Mutating a minibinder against methylglyoxal synthase

Methylglyoxal synthase is an enzyme that converts dihydroxyacetone phosphate into methylglyoxal. The site examined here comprised two neighboring strands and the surrounding helices, and the binder was a 66-residue miniprotein. All structures and effects on binding were model predictions, with nothing tested at the bench.

Target sequence: MVAFAREHVAFLKTCHIVATGTTGQMILDACPELSIRRLKSGPLGGDQQIGALISEGAIDALIFFVDPLSALPHDVDVKALTRLAIVYDIPMALNRATAKAVLRSQTT

Starting binder: GESLLLEFPYKTKEEMVRYLAERAKRRGKIDLKEIWKFFSQIYDDEDEIREMFERYIEVAKAVMNN

Computed backbone of the complex, before any changes:
Amino acid sequence: MVAFAREHVAFLKTCHIVATGTTGQMILDACPELSIRRLKSGPLGGDQQIGALISEGAIDALIFFVDPLSALPHDVDVKALTRLAIVYDIPMALNRATAKAVLRSQTT
Amino acid sequence: GESLLLEFPYKTKEEMVRYLAERAKRRGKIDLKEIWKFFSQIYDDEDEIREMFERYIEVAKAVMNN
Repeated sequence: MVAFAREHVAFLKTCHIVATGTTGQMILDACPELSIRRLKSGPLGGDQQIGALISEGAIDALIFFVDPLSALPHDVDVKALTRLAIVYDIPMALNRATAKAVLRSQTT
Repeated sequence: GESLLLEFPYKTKEEMVRYLAERAKRRGKIDLKEIWKFFSQIYDDEDEIREMFERYIEVAKAVMNN
């Protein structure tokens, strides 16, 4: 995620960015010029906050990177986010290649 | 996992260029290096980057002189 943010910093500076847990802090440490709203961690209701934002139509794109080697079967966060992206027809990227394509889609 | 949620202040090329031009007006300056970098982070084709950059310059001049 941090490498992706560095690669797209000039673009991301025009966006409203929302991030969960320590992800937002790690990106701010690397790219302090970004404006990031940090949500709560998962145990403190971060996943519910994401769901609320998506359901309100406030989100134009979702980027969610997972480590497939460490992911457990039936990871609720992955399944829940994917379902919401499908239901609300939100562009979703699970890797850097797809994330780049999603950002490029703003240019058609 | 790591999550980013994005909200864009523009939906089209025209809106994007105008957003950048209005941002330059609010800053009181045009940063051409930043604008080139912006388009180069989205587009891979230099001809497309140049087209968007030239479109930006035209719009920014109009916005800044208003």

The binder's first strand lay between the target's strands, forming backbone hydrogen bonds with His16 and Val18 on one side and the stretch from Asp60 to Phe65 on the other. Its second helix rested against target Ala10, Phe11 and Thr14. Each variant was compared with the parent, meaning the best design up to that point.

The first variant carried L4W in the binder's strand, where leucine touched target Met1 and Ile27 and bonded through its backbone to Ile63. The modelled interface deteriorated. Tryptophan kept those contacts and reached target Phe4, Leu12 and Ile17, so its rigid ring may have crowded this hydrophobic pocket even while touching more of it.

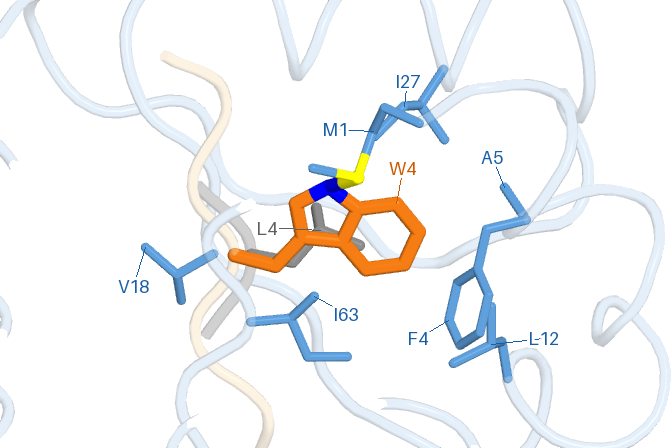
L4W among target Met1, Phe4, Leu12, Ile27 and Ile63, with the old side chain gray, the new one orange and target residues blue. The close-ups each come from a single predicted structure, whose polar contacts are dashed; a bond that most other predictions lack is treated as absent in the text.

K13Q replaced a lysine in the binder's first helix that lay against target Thr107. Computed binding hardly moved. Glutamine touched Thr108 instead, suggesting that this contact at the target's tail did not depend on a positive charge. The parent stayed as it was.

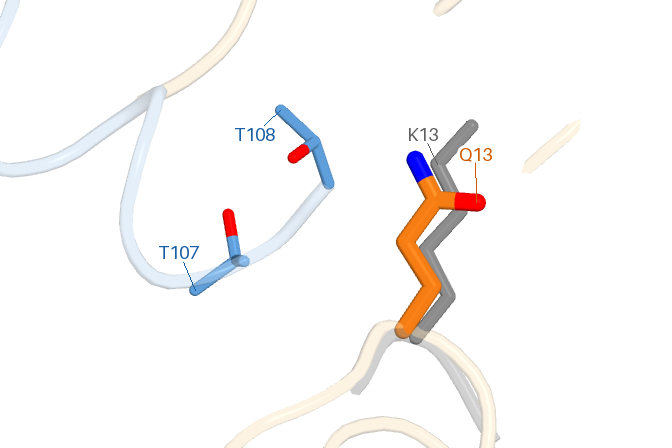
K13Q beside target Thr107 and Thr108.

E7K reversed a charge at the end of the binder's strand, where glutamate touched target His16 and paired with its backbone. This was predicted to strengthen binding. Lysine kept the pairing, reached target Ala58, hydrogen-bonded to the backbone of Gly57 and formed a salt bridge with Asp60. A positive group probably suited this acidic spot, and the variant became the parent.

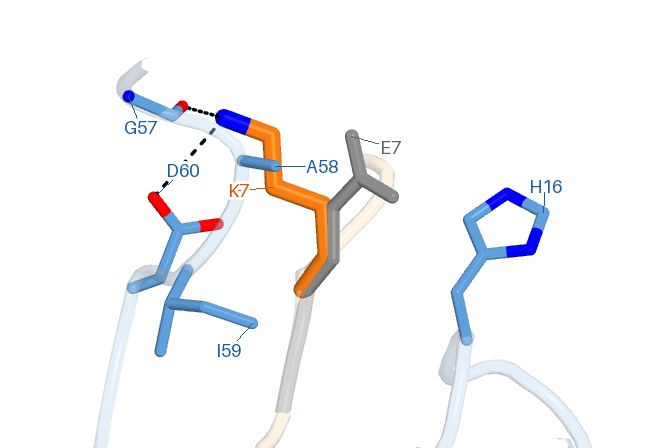
E7K with target His16, Gly57, Ala58 and Asp60.

I42R altered the binder's second helix, where isoleucine rested on target Phe11 and made a backbone hydrogen bond to Arg104. Computed binding fell sharply, and the binder could not be placed reliably. Arginine may have been ill suited to covering an aromatic ring so near another positive charge.

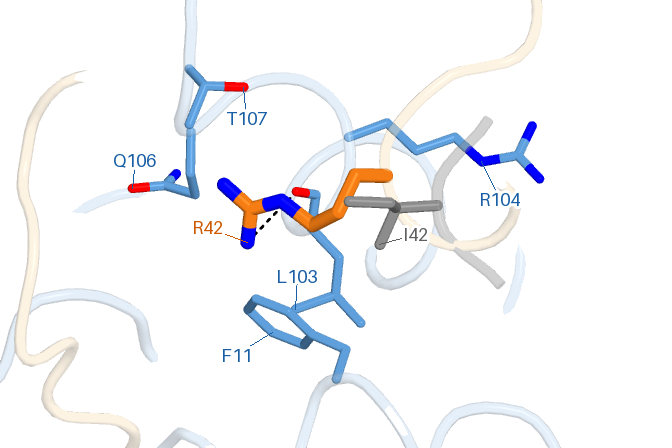
I42R near target Phe11, Leu103 and Arg104.

The next variant combined F8V, F38Y and Y43R. Binder Phe8, in the loop after the strand, touched target Phe11, Cys15, Asp60, Ala61, Leu103 and Gln106. Binder Phe38 covered target Ala10, Phe11 and Thr14, while Tyr43 hydrogen-bonded to Thr107. The variant was predicted to bind far more weakly. Valine retained only Gln106 and a backbone bond to Asp60, whereas the new tyrosine kept the same neighbors and arginine still bonded to Thr107. This variant alone could not show which mutation was responsible.

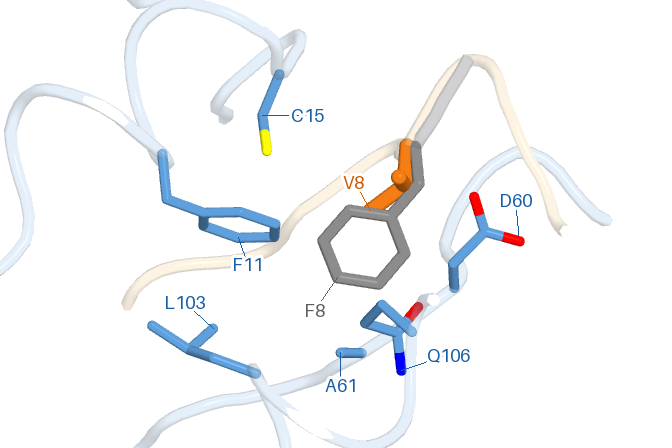
F8V with target Phe11, Cys15, Asp60, Ala61, Leu103 and Gln106.

L6I reshaped a binder strand residue that touched target Leu12 and Ile17 and paired with the backbone of Asp60 and Ala61. The modelled interface was about as good as before. Isoleucine preserved the pairing and leaned toward target Cys15 instead, so a similarly sized hydrophobic group seemed acceptable. The parent kept leucine.

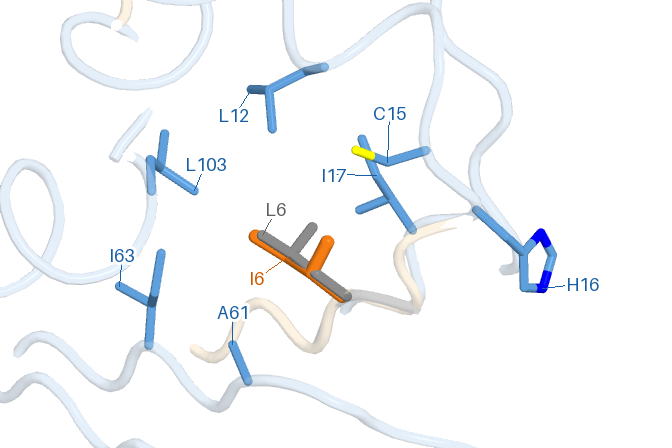
L6I among target Leu12, Cys15, Ile17 and Ala61.

E2V changed the start of the binder's strand. Glutamate there touched target Met1 and Thr23, hydrogen-bonded to the Met1 backbone and paired with Phe65. Computed binding went down. Valine kept the other contacts but could not bond to Met1, and the backbone bond from binder Ile42 to target Arg104 also disappeared. Losing a polar link to the target's amino terminus was a plausible cause.

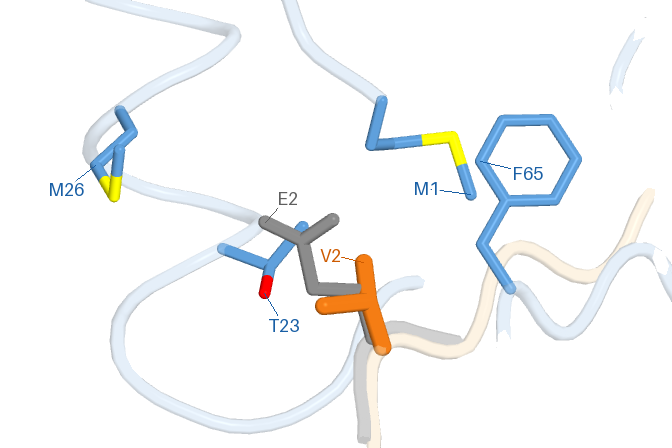
E2V near target Met1, Thr23 and Phe65.

L6G, K7R and E48D were tried together. Binder Leu6 sat against target Leu12 and Ile17, Lys7 engaged Gly57 and Asp60, and Glu48, in the third helix, formed a salt bridge with target Arg104. The set was predicted to weaken binding greatly, and no dependable complex emerged. Glycine, which removes a hydrophobic side chain and tends to destabilize strands, was the likeliest suspect because the other mutations preserved charge, but it was not isolated.

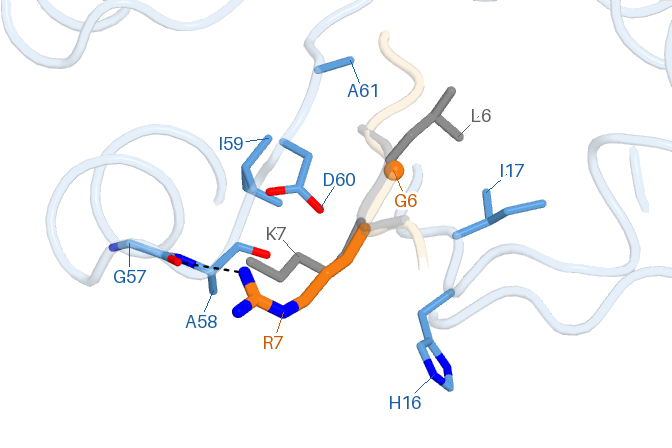
L6G and K7R with target His16, Ile17, Gly57, Asp60 and Ala61.

L6S alone put a small polar residue where binder leucine met target Leu12 and Ile17. The modelled interface deteriorated severely, leaving the binder's position uncertain. Since isoleucine had been tolerated, serine probably lacked the nonpolar bulk that this pocket needed.

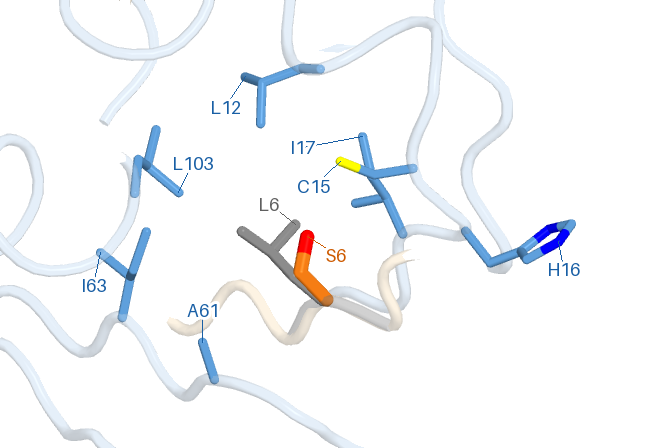
L6S among target Leu12, Cys15, Ile17 and Ile63.

F38Y, now on its own, added a hydroxyl to the binder ring covering target Ala10, Phe11 and Thr14. Computed binding dropped steeply. Tyrosine kept those neighbors and hydrogen-bonded to Thr14, while binder Tyr10 lost both its hydrogen bond and its contact with that threonine. The new hydroxyl may simply have displaced an existing partner. This mutation could also have sufficed to explain the earlier combination containing it, although Tyr10 had kept its Thr14 bond there.

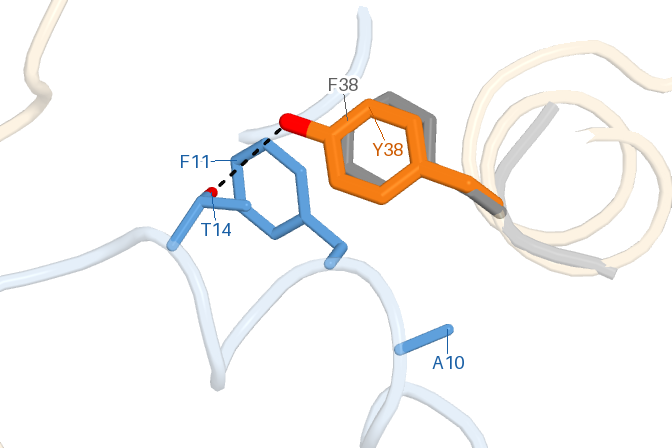
F38Y against target Ala10, Phe11 and Thr14.

L4M returned to binder Leu4, which in this parent touched target Met1, Ile17 and Ile63. The variant was predicted to bind more tightly. Methionine held those contacts and extended to target Phe4. Tryptophan had reached Phe4 too, so the advantage probably lay in a slender, flexible chain fitting the pocket without strain. L4M joined E7K in the parent.

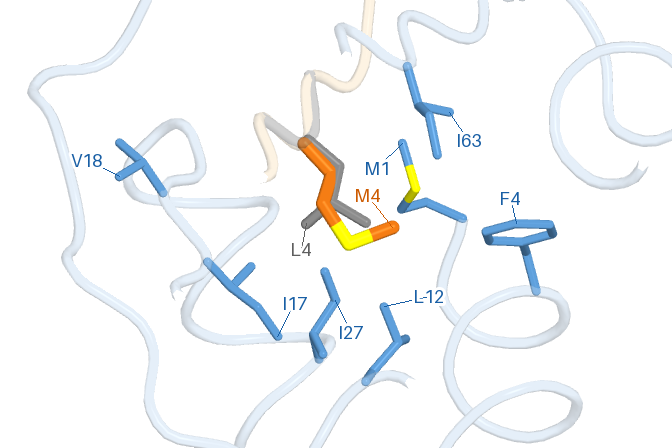
L4M among target Met1, Phe4, Ile17 and Ile63.

Another variant brought together M16S, I42D and D44W. Binder Met16 touched target Thr107, Ile42 rested on Phe11, and Asp44 formed a salt bridge with Lys100. Computed binding went down a long way, with no trustworthy placement of the binder. A charge at position 42 echoed I42R, but shortening the methionine or removing the salt bridge could also have contributed.

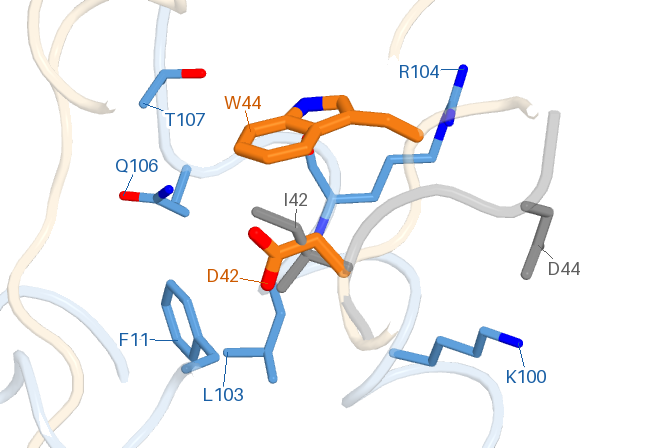
I42D and D44W laid onto the parent's pose, near target Phe11, Lys100 and Arg104.

L6K introduced a long, charged side chain where binder leucine contacted target Leu12 and Ile17. It was predicted to weaken binding drastically, and the arrangement of the complex became uncertain. Lysine had length to spare, so the likely problem was burying its charge among hydrophobic residues.

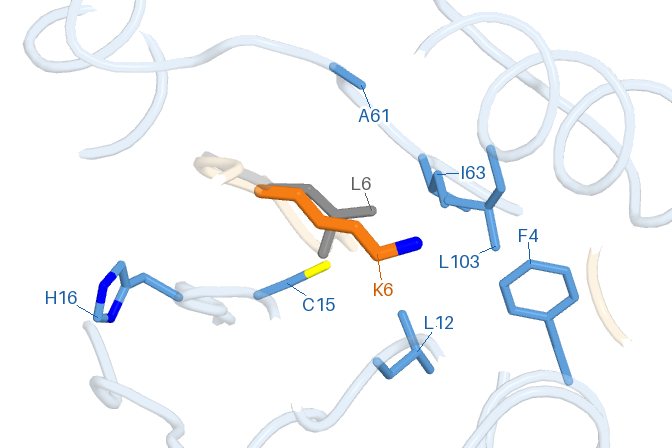
L6K among target Leu12, Cys15, Ala61 and Ile63.

S3I, F8P and Q41E came as a group. Binder Ser3 touched only target Phe64, and Phe8 lay among target Phe11, Cys15, Leu103 and their neighbors. Binder Gln41, in the second helix, hydrogen-bonded to the target backbone from Glu7 to Phe11. The modelled interface improved, and all three mutations were carried forward. Isoleucine added target Thr20, Ile50 and Leu81, proline kept only Cys15, Asp60 and Gln106, and glutamate retained the backbone bonds except that to target Glu7. Better hydrophobic filling at position 3 was a reasonable explanation, though no mutation could be credited separately. The large ring at position 8 was evidently dispensable in this combination.

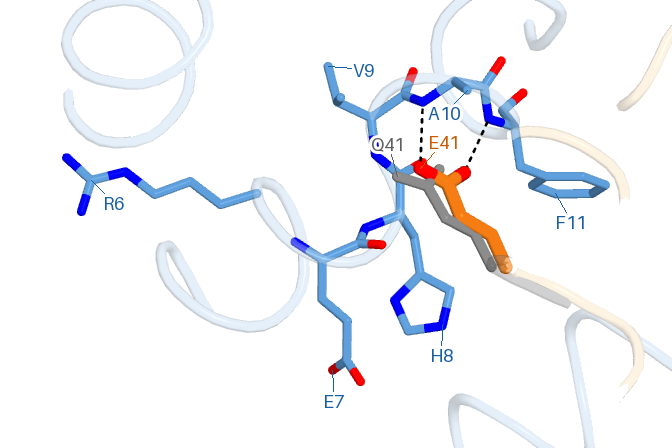
Q41E beside the target stretch from Arg6 to Phe11.

K7E restored the binder's original glutamate in place of the lysine that engaged target Gly57, Ala58 and Asp60. This variant was predicted to bind much more weakly. The backbone pairing with target His16 survived, but those side-chain contacts vanished and a negative charge now sat near Asp60. Together with E7K, this supported the inference that charge complementarity mattered here.

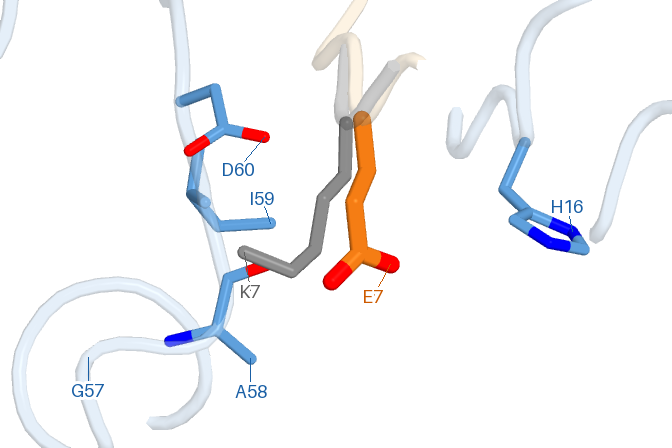
K7E with target His16, Gly57, Ala58 and Asp60.

L6H, Y10S and K37D were introduced at once. Binder Leu6 touched target Leu12, Ile17 and Ala61. Binder Tyr10 lay against target Phe11, Thr14 and Thr107 and hydrogen-bonded to Thr14, while Lys37 touched Ala10. The modelled interface deteriorated greatly, and no binding arrangement could be trusted. Histidine fitted the pattern of polar residues faring poorly at position 6, although losing the tyrosine or reversing the lysine's charge might also have hurt.

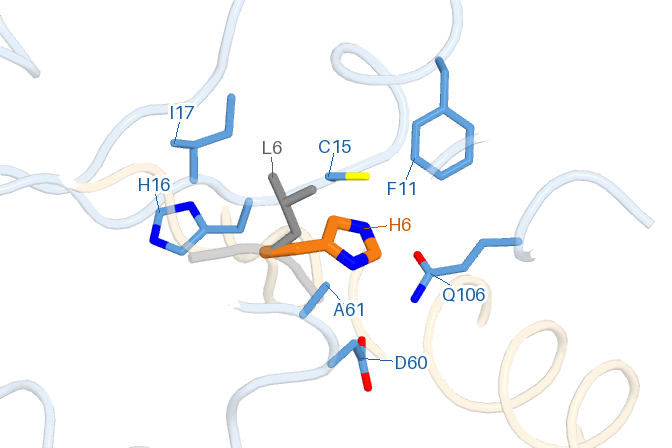
L6H near target Phe11, Cys15, Ile17 and Ala61.

E2K, I3L and L5F all altered the binder's strand. Glu2 hydrogen-bonded to the backbone of target Met1, Ile3 touched target Thr20, Ile50, Phe64 and Leu81, and Leu5 sat among target Val18, Ile50, Ile59 and Leu62. Computed binding fell heavily. Lysine lost contact with Met1, leucine traded Ile50 for Val76, and phenylalanine kept the same neighbors. The lost Met1 bond recalled E2V, and the larger ring may have been cramped, but these effects could not be separated.

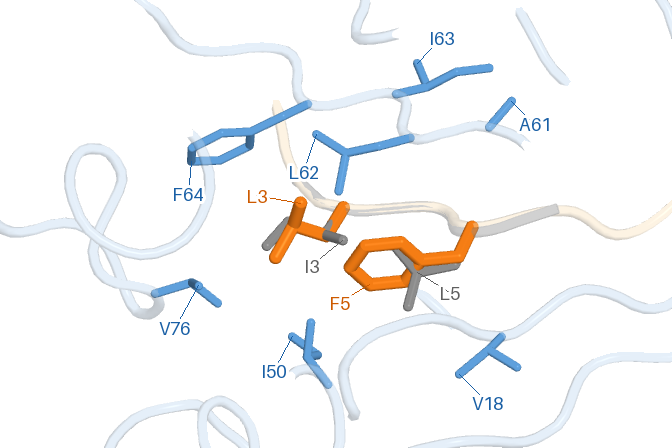
I3L and L5F among target Val18, Ile50, Leu62, Phe64 and Val76.

The best design overall carried S3I, L4M, E7K, F8P and Q41E. It was predicted to bind far more tightly than the starting binder, and its interface was modelled with confidence.

Final binder: GEIMLLKPPYKTKEEMVRYLAERAKRRGKIDLKEIWKFFSEIYDDEDEIREMFERYIEVAKAVMNN

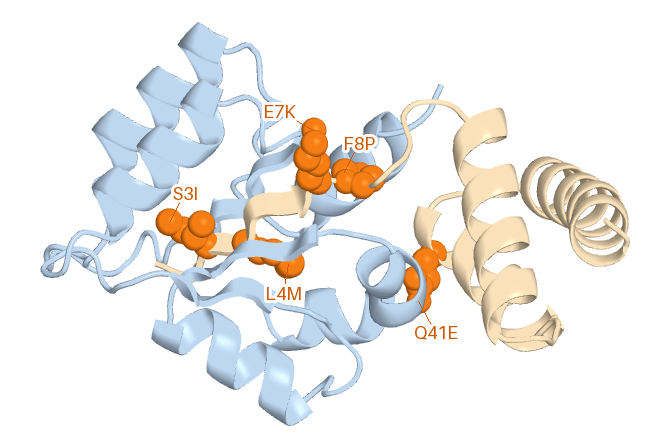
The final complex, with the target pale blue, the binder pale orange and side chains that differ from the start as orange spheres.

For this target, the predictions favored a binder strand paired on both edges and hydrophobic from positions 3 to 6. Position 4 preferred flexible methionine to leucine or bulky tryptophan, and position 6 accepted leucine or isoleucine but neither serine nor lysine. Ile3 and Leu5 filled the region around target Ile50, though neither was tested alone. At the strand's ends, the predictions favored Glu2 bonding to target Met1 and a positive Lys7 facing target Asp60, where an acidic residue was best avoided.

Beyond the strand, the predictions favored nonpolar Phe38 and Ile42 over target Phe11, with binder Tyr10 left free to bond to target Thr14. Binder Pro8, Glu41 and the salt bridges from Asp44 and Glu48 to target Lys100 and Arg104 belonged to the best design, but their individual worth remained unresolved. The changes to avoid were polar residues at position 6, a hydroxyl on the ring at position 38 and a charge at position 42.